# Fitting a minibinder to a Panacea domain

The binder covers a patch of the antitoxin SocA-like Panacea domain-containing protein from Enterobacterales, where helices, strands and loops present aromatic side chains among polar and charged ones. It is a 66-residue minibinder with two helices. All structures and binding effects here are computed, not measured.

Target sequence: MYSPVQVANRFVMLGNQHQNPLTHMQLQKLTYIAHGYYLAFTGRPLLNEFVSAWKYGPVIPGMYDAFKNYGNKPVASPAMAPQGMTPMDPQADSVIGAVYQYYGNKDGIELSTLTHMPGTPWSQAYTGLSSTIIPNEIIKSYYNALITNQQACQGL

Starting binder: QRSFFRSAAFLRLAARYYRRIIREVRRELRRARRRGDRAETRRAEIQLHYARGALDYAREKLRRLR

Folding the sequences together gives this model.
Amino acid sequence: MYSPVQVANRFVMLGNQHQNPLTHMQLQKLTYIAHGYYLAFTGRPLLNEFVSAWKYGPVIPGMYDAFKNYGNKPVASPAMAPQGMTPMDPQADSVIGAVYQYYGNKDGIELSTLTHMPGTPWSQAYTGLSSTIIPNEIIKSYYNALITNQQACQGL
Amino acid sequence: QRSFFRSAAFLRLAARYYRRIIREVRRELRRARRRGDRAETRRAEIQLHYARGALDYAREKLRRLR
């Protein structure tokens, strides 16, 4: 498991490497999506923190302070990572890279809509209370279904 | 236009949606502050940061479509 800031920093580096600097809003949604695919592929959480089910949508509160000062502007550089974090393994890097490839060119409003629509893990968990989290099992089941449908479309 | 998510119609809907979110969360923030609920206050402030950012983005994109 990794801190949300560590995962978000990998997206910051990928965006800058591809001359596509990402906003704080994009980083929130890309980090959440990566957590979903990692749960589906490995059965284990990517993030060491829960995703909240807020009125705004799915939010990872633990990465807010690291990037809040950018406002709406693209994030220029990685934030300071928490000390003692586990080095990121190649499987986590592979999932983050794939998520960047498929989602990294979508803006924050599109990413927010895709993660906030009826049928998403957010909609299944939402109570109206700001203390509500999205259980990892609901996230895993949703992203497993996405992967299975993609494989069925490619299969015989 | 190449994408529905970049259309003026979608951006107007998004702007209206985020204005409603901001209004509702501001009410939640006021209540949380009156109760002295620091955790709820922080969660409302974070939500306002993101919702205001989304609204500003939608308005800027609409302005550039003219």

Each design makes replacements in the parent sequence, the best binder so far, and is compared with it.

## The flanks of the site

If R43E were made, would binding to the target suffer?

Prediction: No, it holds steady. In helix 2, binder R43 lies against target W54, S130 and S131 and hydrogen-bonds to S130. Glutamate still touches W54 and S130, bonding instead to W54 and the S131 backbone. Positive charge seems unnecessary here. The parent sequence stays.

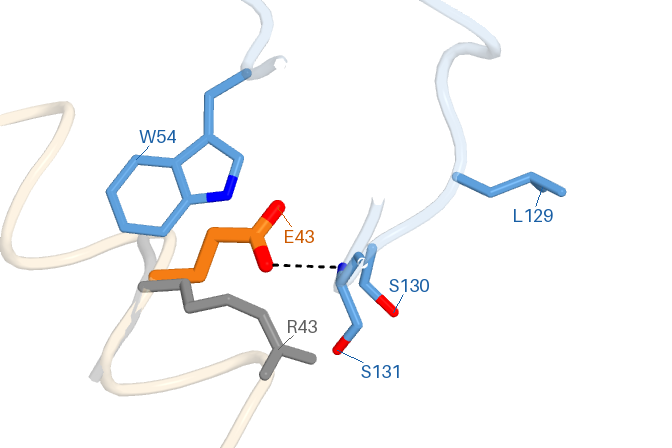
R43E beside target W54, S130 and S131, with the old side chain gray, the new one orange and target residues blue. The close-ups each come from a single predicted structure, whose polar contacts are dashed; a bond that most other predictions lack is treated as absent in the text.

Would Y57N leave the binder binding any differently from the parent sequence?

Prediction: Yes, more weakly. Binder Y57, in helix 2, rests against target D107 and I109 and hydrogen-bonds to D107. Asparagine reaches only I109, and helix 1 contacts rearrange. A small polar group probably covers this patch less well.

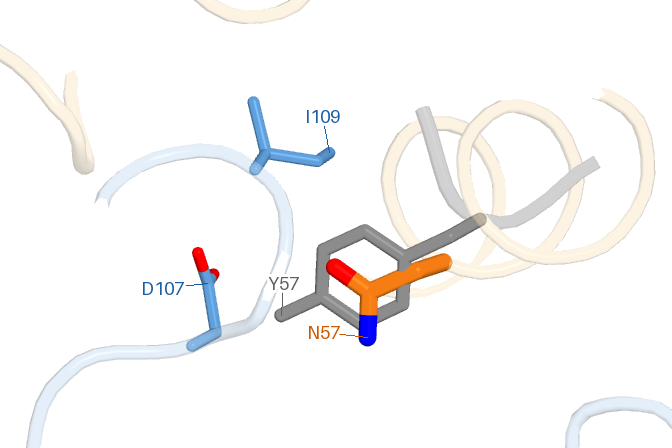
Y57N with target D107 and I109.

True or false: A14K would cost the binder some of its binding.

Prediction: False; binding is retained. In helix 1, alanine only grazes target I109, whereas lysine leans on it and hydrogen-bonds to target T113. Binder Y17 meanwhile loses target H116, so gains and losses may cancel. The replacement is not kept.

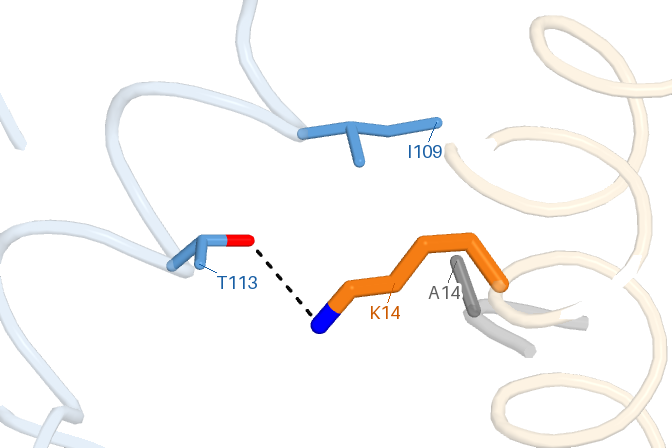
A14K with target I109 and T113.

Where does F5I+E28F+E40L stand relative to the parent sequence?

Prediction: Far behind, with no reliable bound arrangement. In the parent sequence, the binder's loop residue F5 touches target E110 and T113, E28 forms a salt bridge with target K55, and E40 skims target S130. Phenylalanine cannot make that salt bridge, but no replacement can be blamed alone.

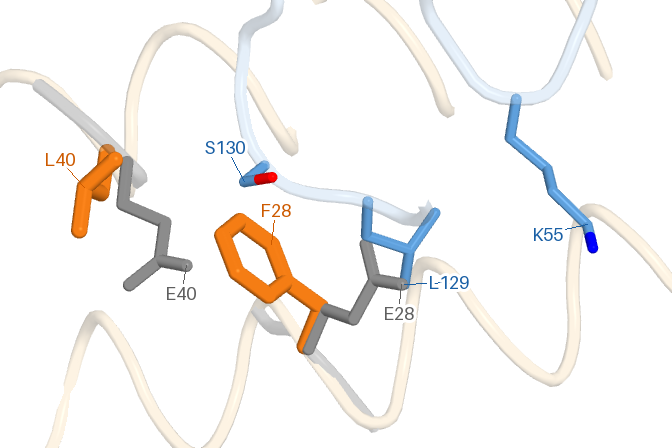
E28F and E40L with target K55, L129 and S130.

## Along helix 2

Is binding worse or better with E40L+I46V+D56T?

Prediction: Worse. Binder L40 gains contact with target S130, V46 keeps isoleucine's partners, target W54 and Y64, and T56 remains marginal to target N72. Binder R43 loses a hydrogen bond to S130, and Y50 loses target V59. The smaller valine may fill its space less well, though its effect is not isolated.

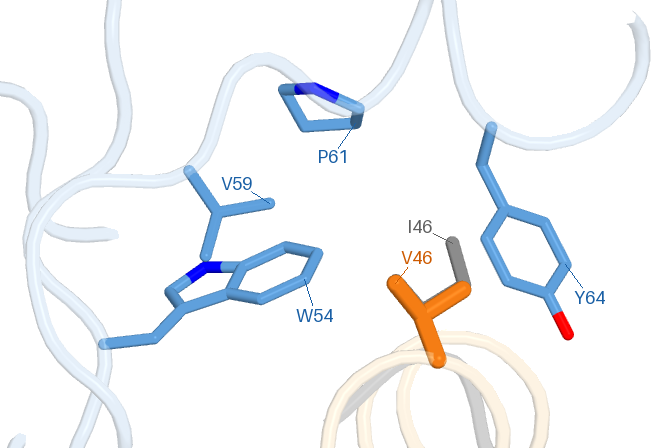
I46V with target W54, V59, P61 and Y64.

If F10P+A54L+D56M were adopted, would it be worth keeping?

Prediction: No, binding declines sharply. Binder L54 now presses against target M25, I109 and S112, and M56 against N72, where their predecessors made only glancing contact. But position 10 loses target I109 and the binder shifts. Proline may distort helix 1, or the added bulk may displace helix 2.

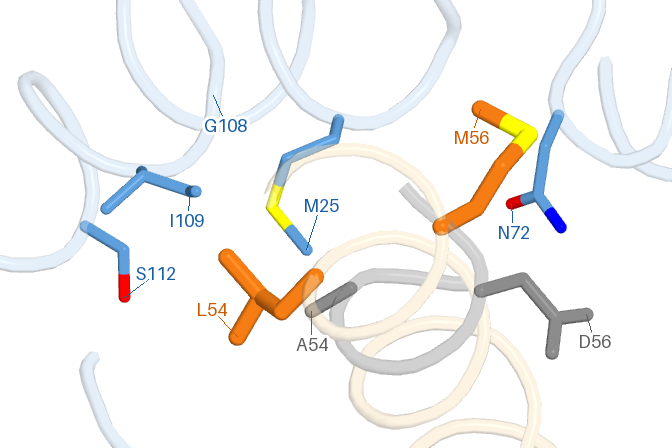
A54L and D56M with target M25, N72, G108, I109 and S112.

If R43F were made, would binding suffer?

Prediction: Yes, severely, and the binder cannot be placed with confidence. Phenylalanine cannot reproduce arginine's side-chain hydrogen bonds to target S130. Since glutamate is tolerated, the likely problem is a rigid, nonpolar ring where a flexible, polar chain fits.

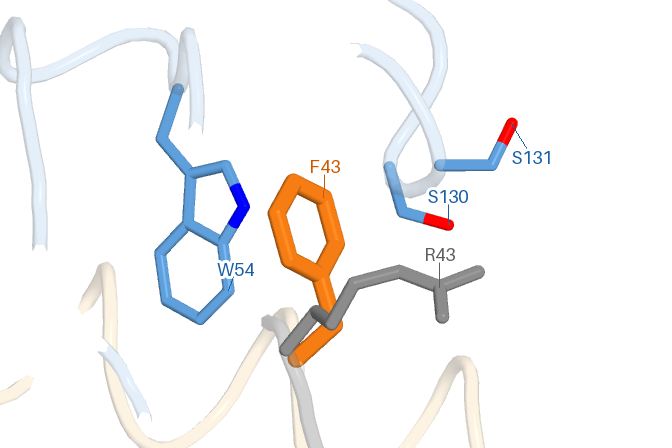
R43F with target W54, S130 and S131.

Would I46L leave the binder binding any differently?

Prediction: Yes, far more weakly, with no dependable pose. Binder I46 nestles against target W54 and Y64. Leucine is equally large and hydrophobic but branches farther from the backbone, which suggests that these rings demand a particular shape.

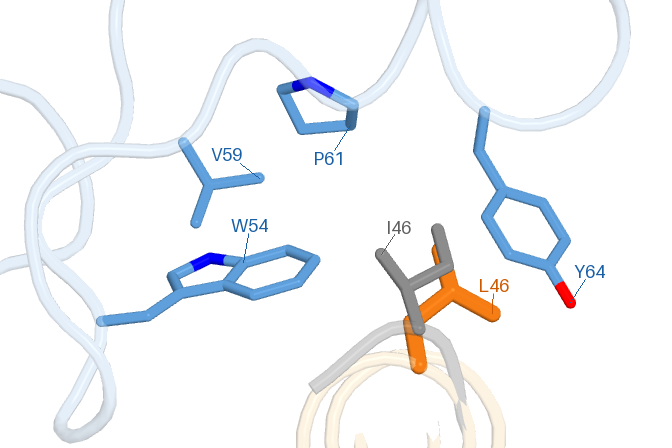
I46L with target W54, V59, P61 and Y64.

True or false: Y50R would cost the binder some of its binding.

Prediction: True, much is lost, and no convincing complex forms. Binder Y50 sits among target H24, Q28, Y56, V59 and Y64, hydrogen-bonding to H24 and Q28. Arginine probably fits poorly, bringing charge and no aromatic ring into this largely uncharged pocket.

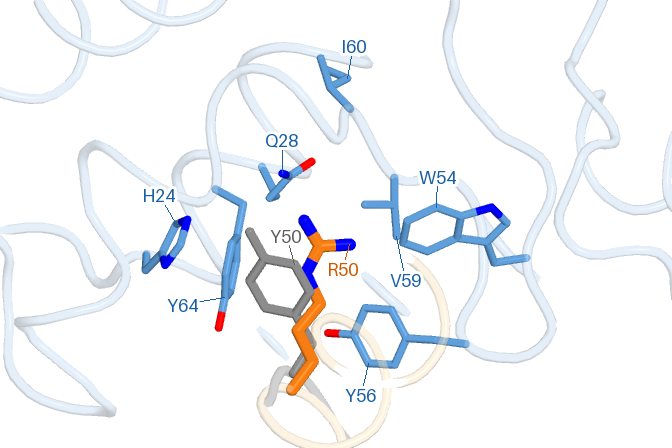
Y50R laid onto the parent sequence's pose, with target H24, Q28, Y56, V59 and Y64.

Where does D56N stand relative to the parent sequence?

Prediction: Level with it. Aspartate and asparagine both merely brush target N72, so the charge at this binder position appears to matter little. The parent sequence stays.

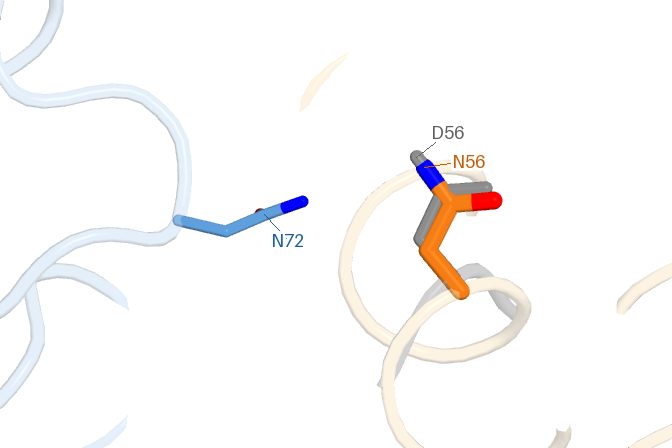
D56N with target N72.

Is binding worse or better with R43H+A51E+A58S?

Prediction: Much worse, with no trustworthy pose. Histidine puts a short ring where binder R43 reaches target S130. Glutamate adds bulk and charge where A51 grazes target Y56, and serine adds polarity where A58 grazes target I109. Any of these could contribute.

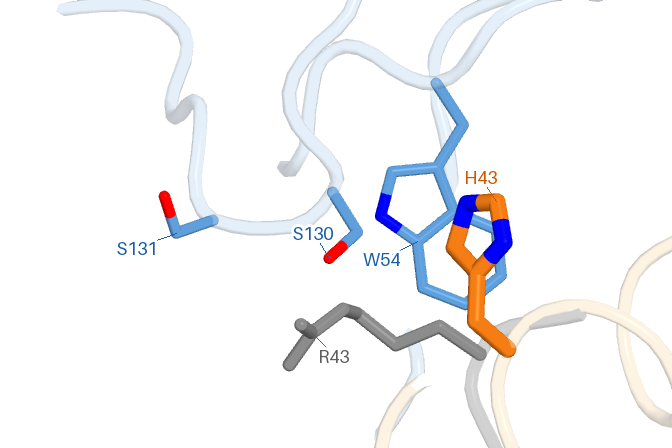
R43H with target W54, S130 and S131.

If Q47S were adopted, would it be worth keeping?

Prediction: No, binding falls steeply and the binder's placement becomes uncertain. Binder Q47 lies along target W54 and hydrogen-bonds to the backbone of target K55 and Y56. Serine is polar too, but is probably too short to reach that loop.

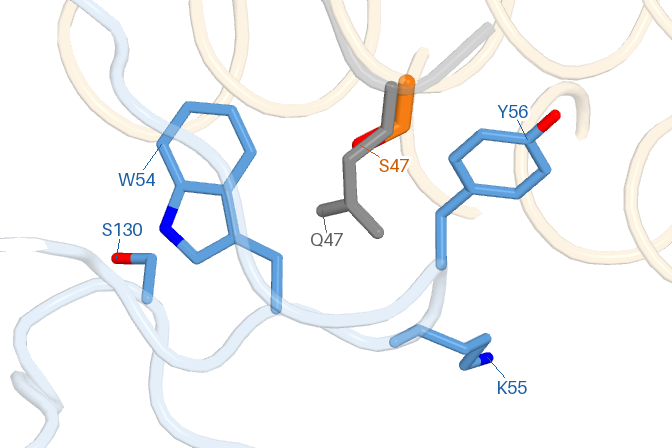
Q47S with target W54, K55, Y56 and S130.

## Around target I109 and the aromatic pocket

If R6L were made, would binding suffer?

Prediction: Yes, it weakens. In the binder's opening loop, arginine only skims target N105, and leucine only skims D107. The contacts do not explain the loss, though positive charge may suit the nearby acidic target residues.

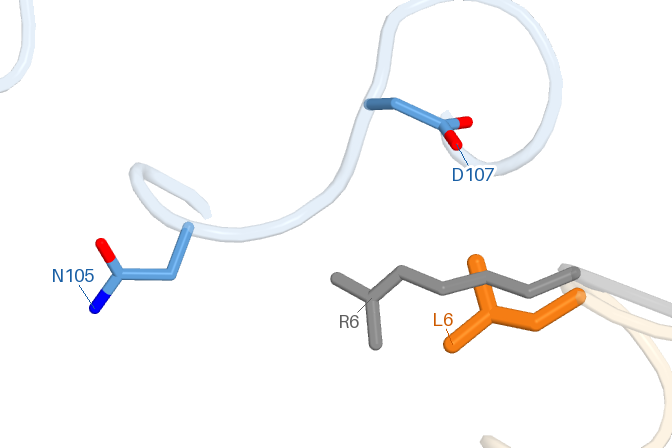
R6L with target N105 and D107.

Would F5A+Y18R+E24R leave the binder binding any differently?

Prediction: Yes, far more weakly. Binder position 5 loses target E110 and T113. R18 gives up tyrosine's contact with target Y56 and hydrogen bond to S112, while R24 brings like charge near target K55. New salt bridges from binder R6 to target D107 and E110 do not make up the difference, and the blame cannot be apportioned.

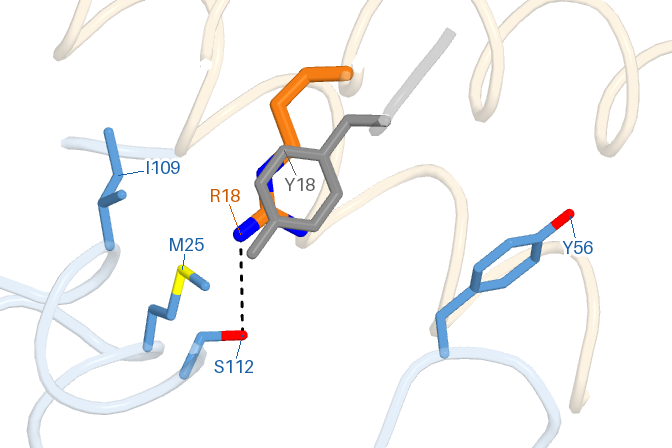
Y18R with target M25, Y56, I109 and S112.

True or false: R43Y+Y50L+A58P would cost the binder some of its binding.

Prediction: True, a great deal. Binder Y43 still meets target W54 and S130 but hydrogen-bonds to the K55 backbone instead. Of the former partners of Y50, leucine keeps only target V59. P58 touches target I109 but may disrupt helix 2. The underfilled pocket is one plausible cause among these.

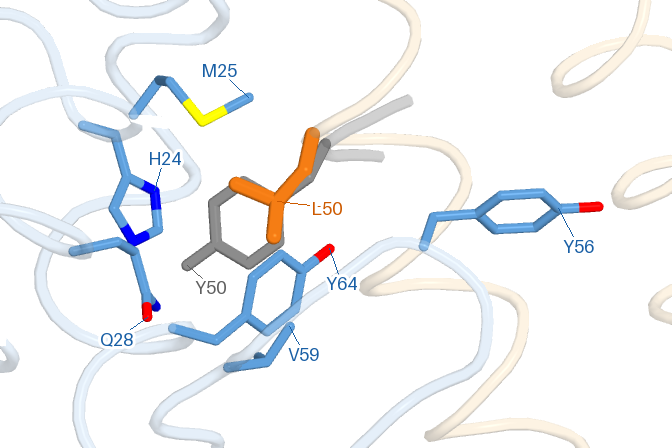
Y50L with target H24, M25, Q28, Y56, V59 and Y64.

Where does R6E+A14E+Y57N stand relative to the parent sequence?

Prediction: Far behind. Binder E6 has no lasting contact, E14 lies against target I109, and N57 leaves D107 and I109, only brushing N72. The drop exceeds that of Y57N alone, perhaps because the glutamates add negative charge near target D107 and E110.

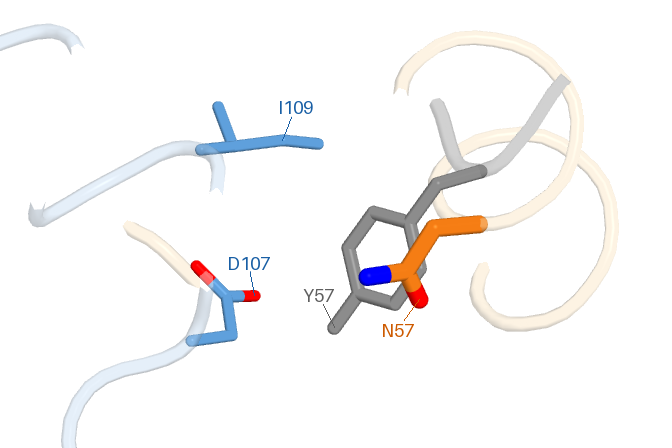
Y57N with target D107 and I109.

Is binding worse or better with H49Y?

Prediction: Much better. In helix 2, binder H49 touches target Y64 and K68. Tyrosine keeps both, extends to target H24, and hydrogen-bonds to H24 and the K68 backbone. Its longer, hydroxyl-tipped ring seems to span a gap that histidine leaves open. This design becomes the parent sequence.

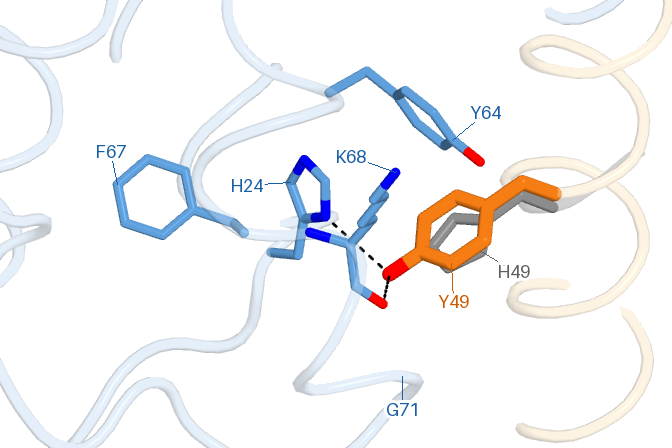
H49Y with target H24, Y64, F67, K68 and G71.

If L11Y+Y50F+Y57L were adopted, would it be worth keeping?

Prediction: Yes, binding improves. Binder L11 has no stable contact, whereas Y11 lies against target D107 and I109 and hydrogen-bonds to D107. L57 still covers that pair but loses its own bond to D107, so Y11 may be taking over the role. F50 gives up tyrosine's hydrogen bonds and target V59 yet stays against H24, Q28, Y56 and Y64. Binder R6 and E24 gain salt bridges to target E110 and K55. The credit belongs to the set, which is carried into the parent sequence.

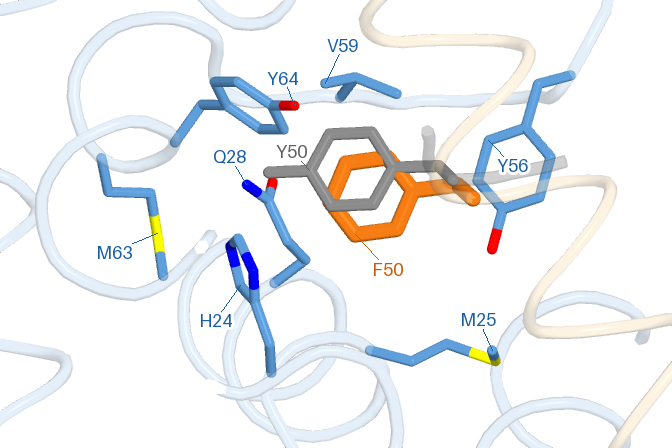
Y50F with target H24, Q28, Y56, V59 and Y64.

If I21L+E28D+R43Q were made, would binding suffer?

Prediction: No, it holds steady. Binder L21 keeps target K55 and adds Y56, and D28 preserves the salt bridge to K55. Q43 stays against target W54 and S130 without arginine's hydrogen bonds, so those bonds appear dispensable in this combination. The parent sequence stays.

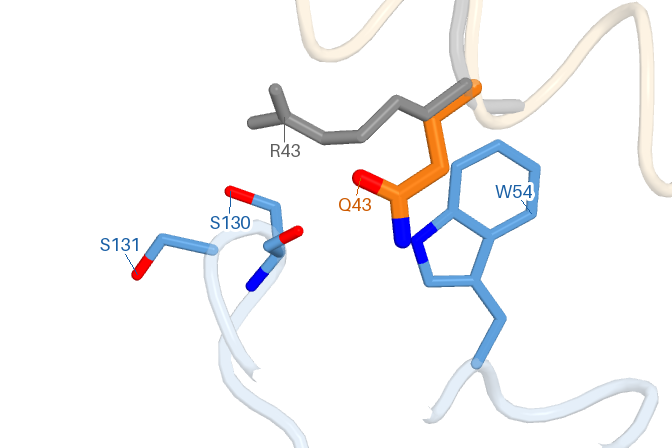
R43Q with target W54, S130 and S131.

## What the target asks of a binder

The best design overall carries L11Y+H49Y+Y50F+Y57L. It is predicted to bind far better than the starting binder, through a confidently modelled interface.

Final binder: QRSFFRSAAFYRLAARYYRRIIREVRRELRRARRRGDRAETRRAEIQLYFARGALDLAREKLRRLR

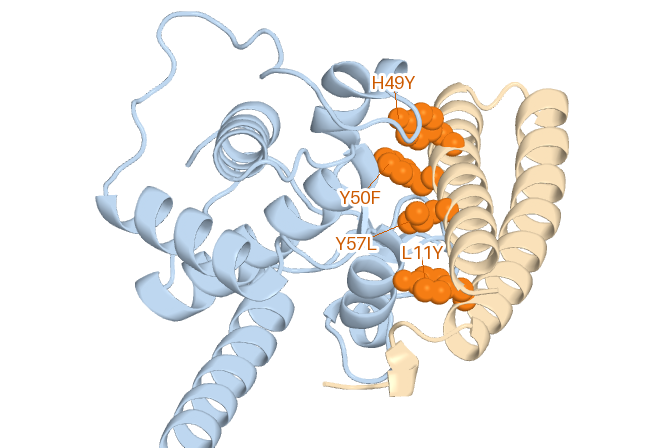
The final complex, with the target pale blue, the binder pale orange and side chains that differ from the start as orange spheres.

The predictions favor an interface centered on binder helix 2. They favor isoleucine at 46 against target W54 and Y64, glutamine at 47 to reach the K55 and Y56 backbone, and tyrosine at 49 to bridge H24 and K68, the clearest single gain. Binder position 50 suits an aromatic ring, whose hydroxyl appears optional in the final combination. Position 43 accepts a flexible polar chain of either charge.

On the flanks, the favored design covers target D107 and I109 with binder Y11 and L57, and keeps binder F5, F10 and Y18 against the target. It pairs binder R6 with target E110, and acidic binder residues at 24 and 28 with target K55.

The predictions argue against binder replacements that put phenylalanine at 43, leucine at 6 or 46, serine at 47, arginine at 50 or asparagine at 57. Less certainly, since they appear only in combinations, it seems best to avoid other rings at 43, prolines within the helices, and charges that match those of neighboring target residues.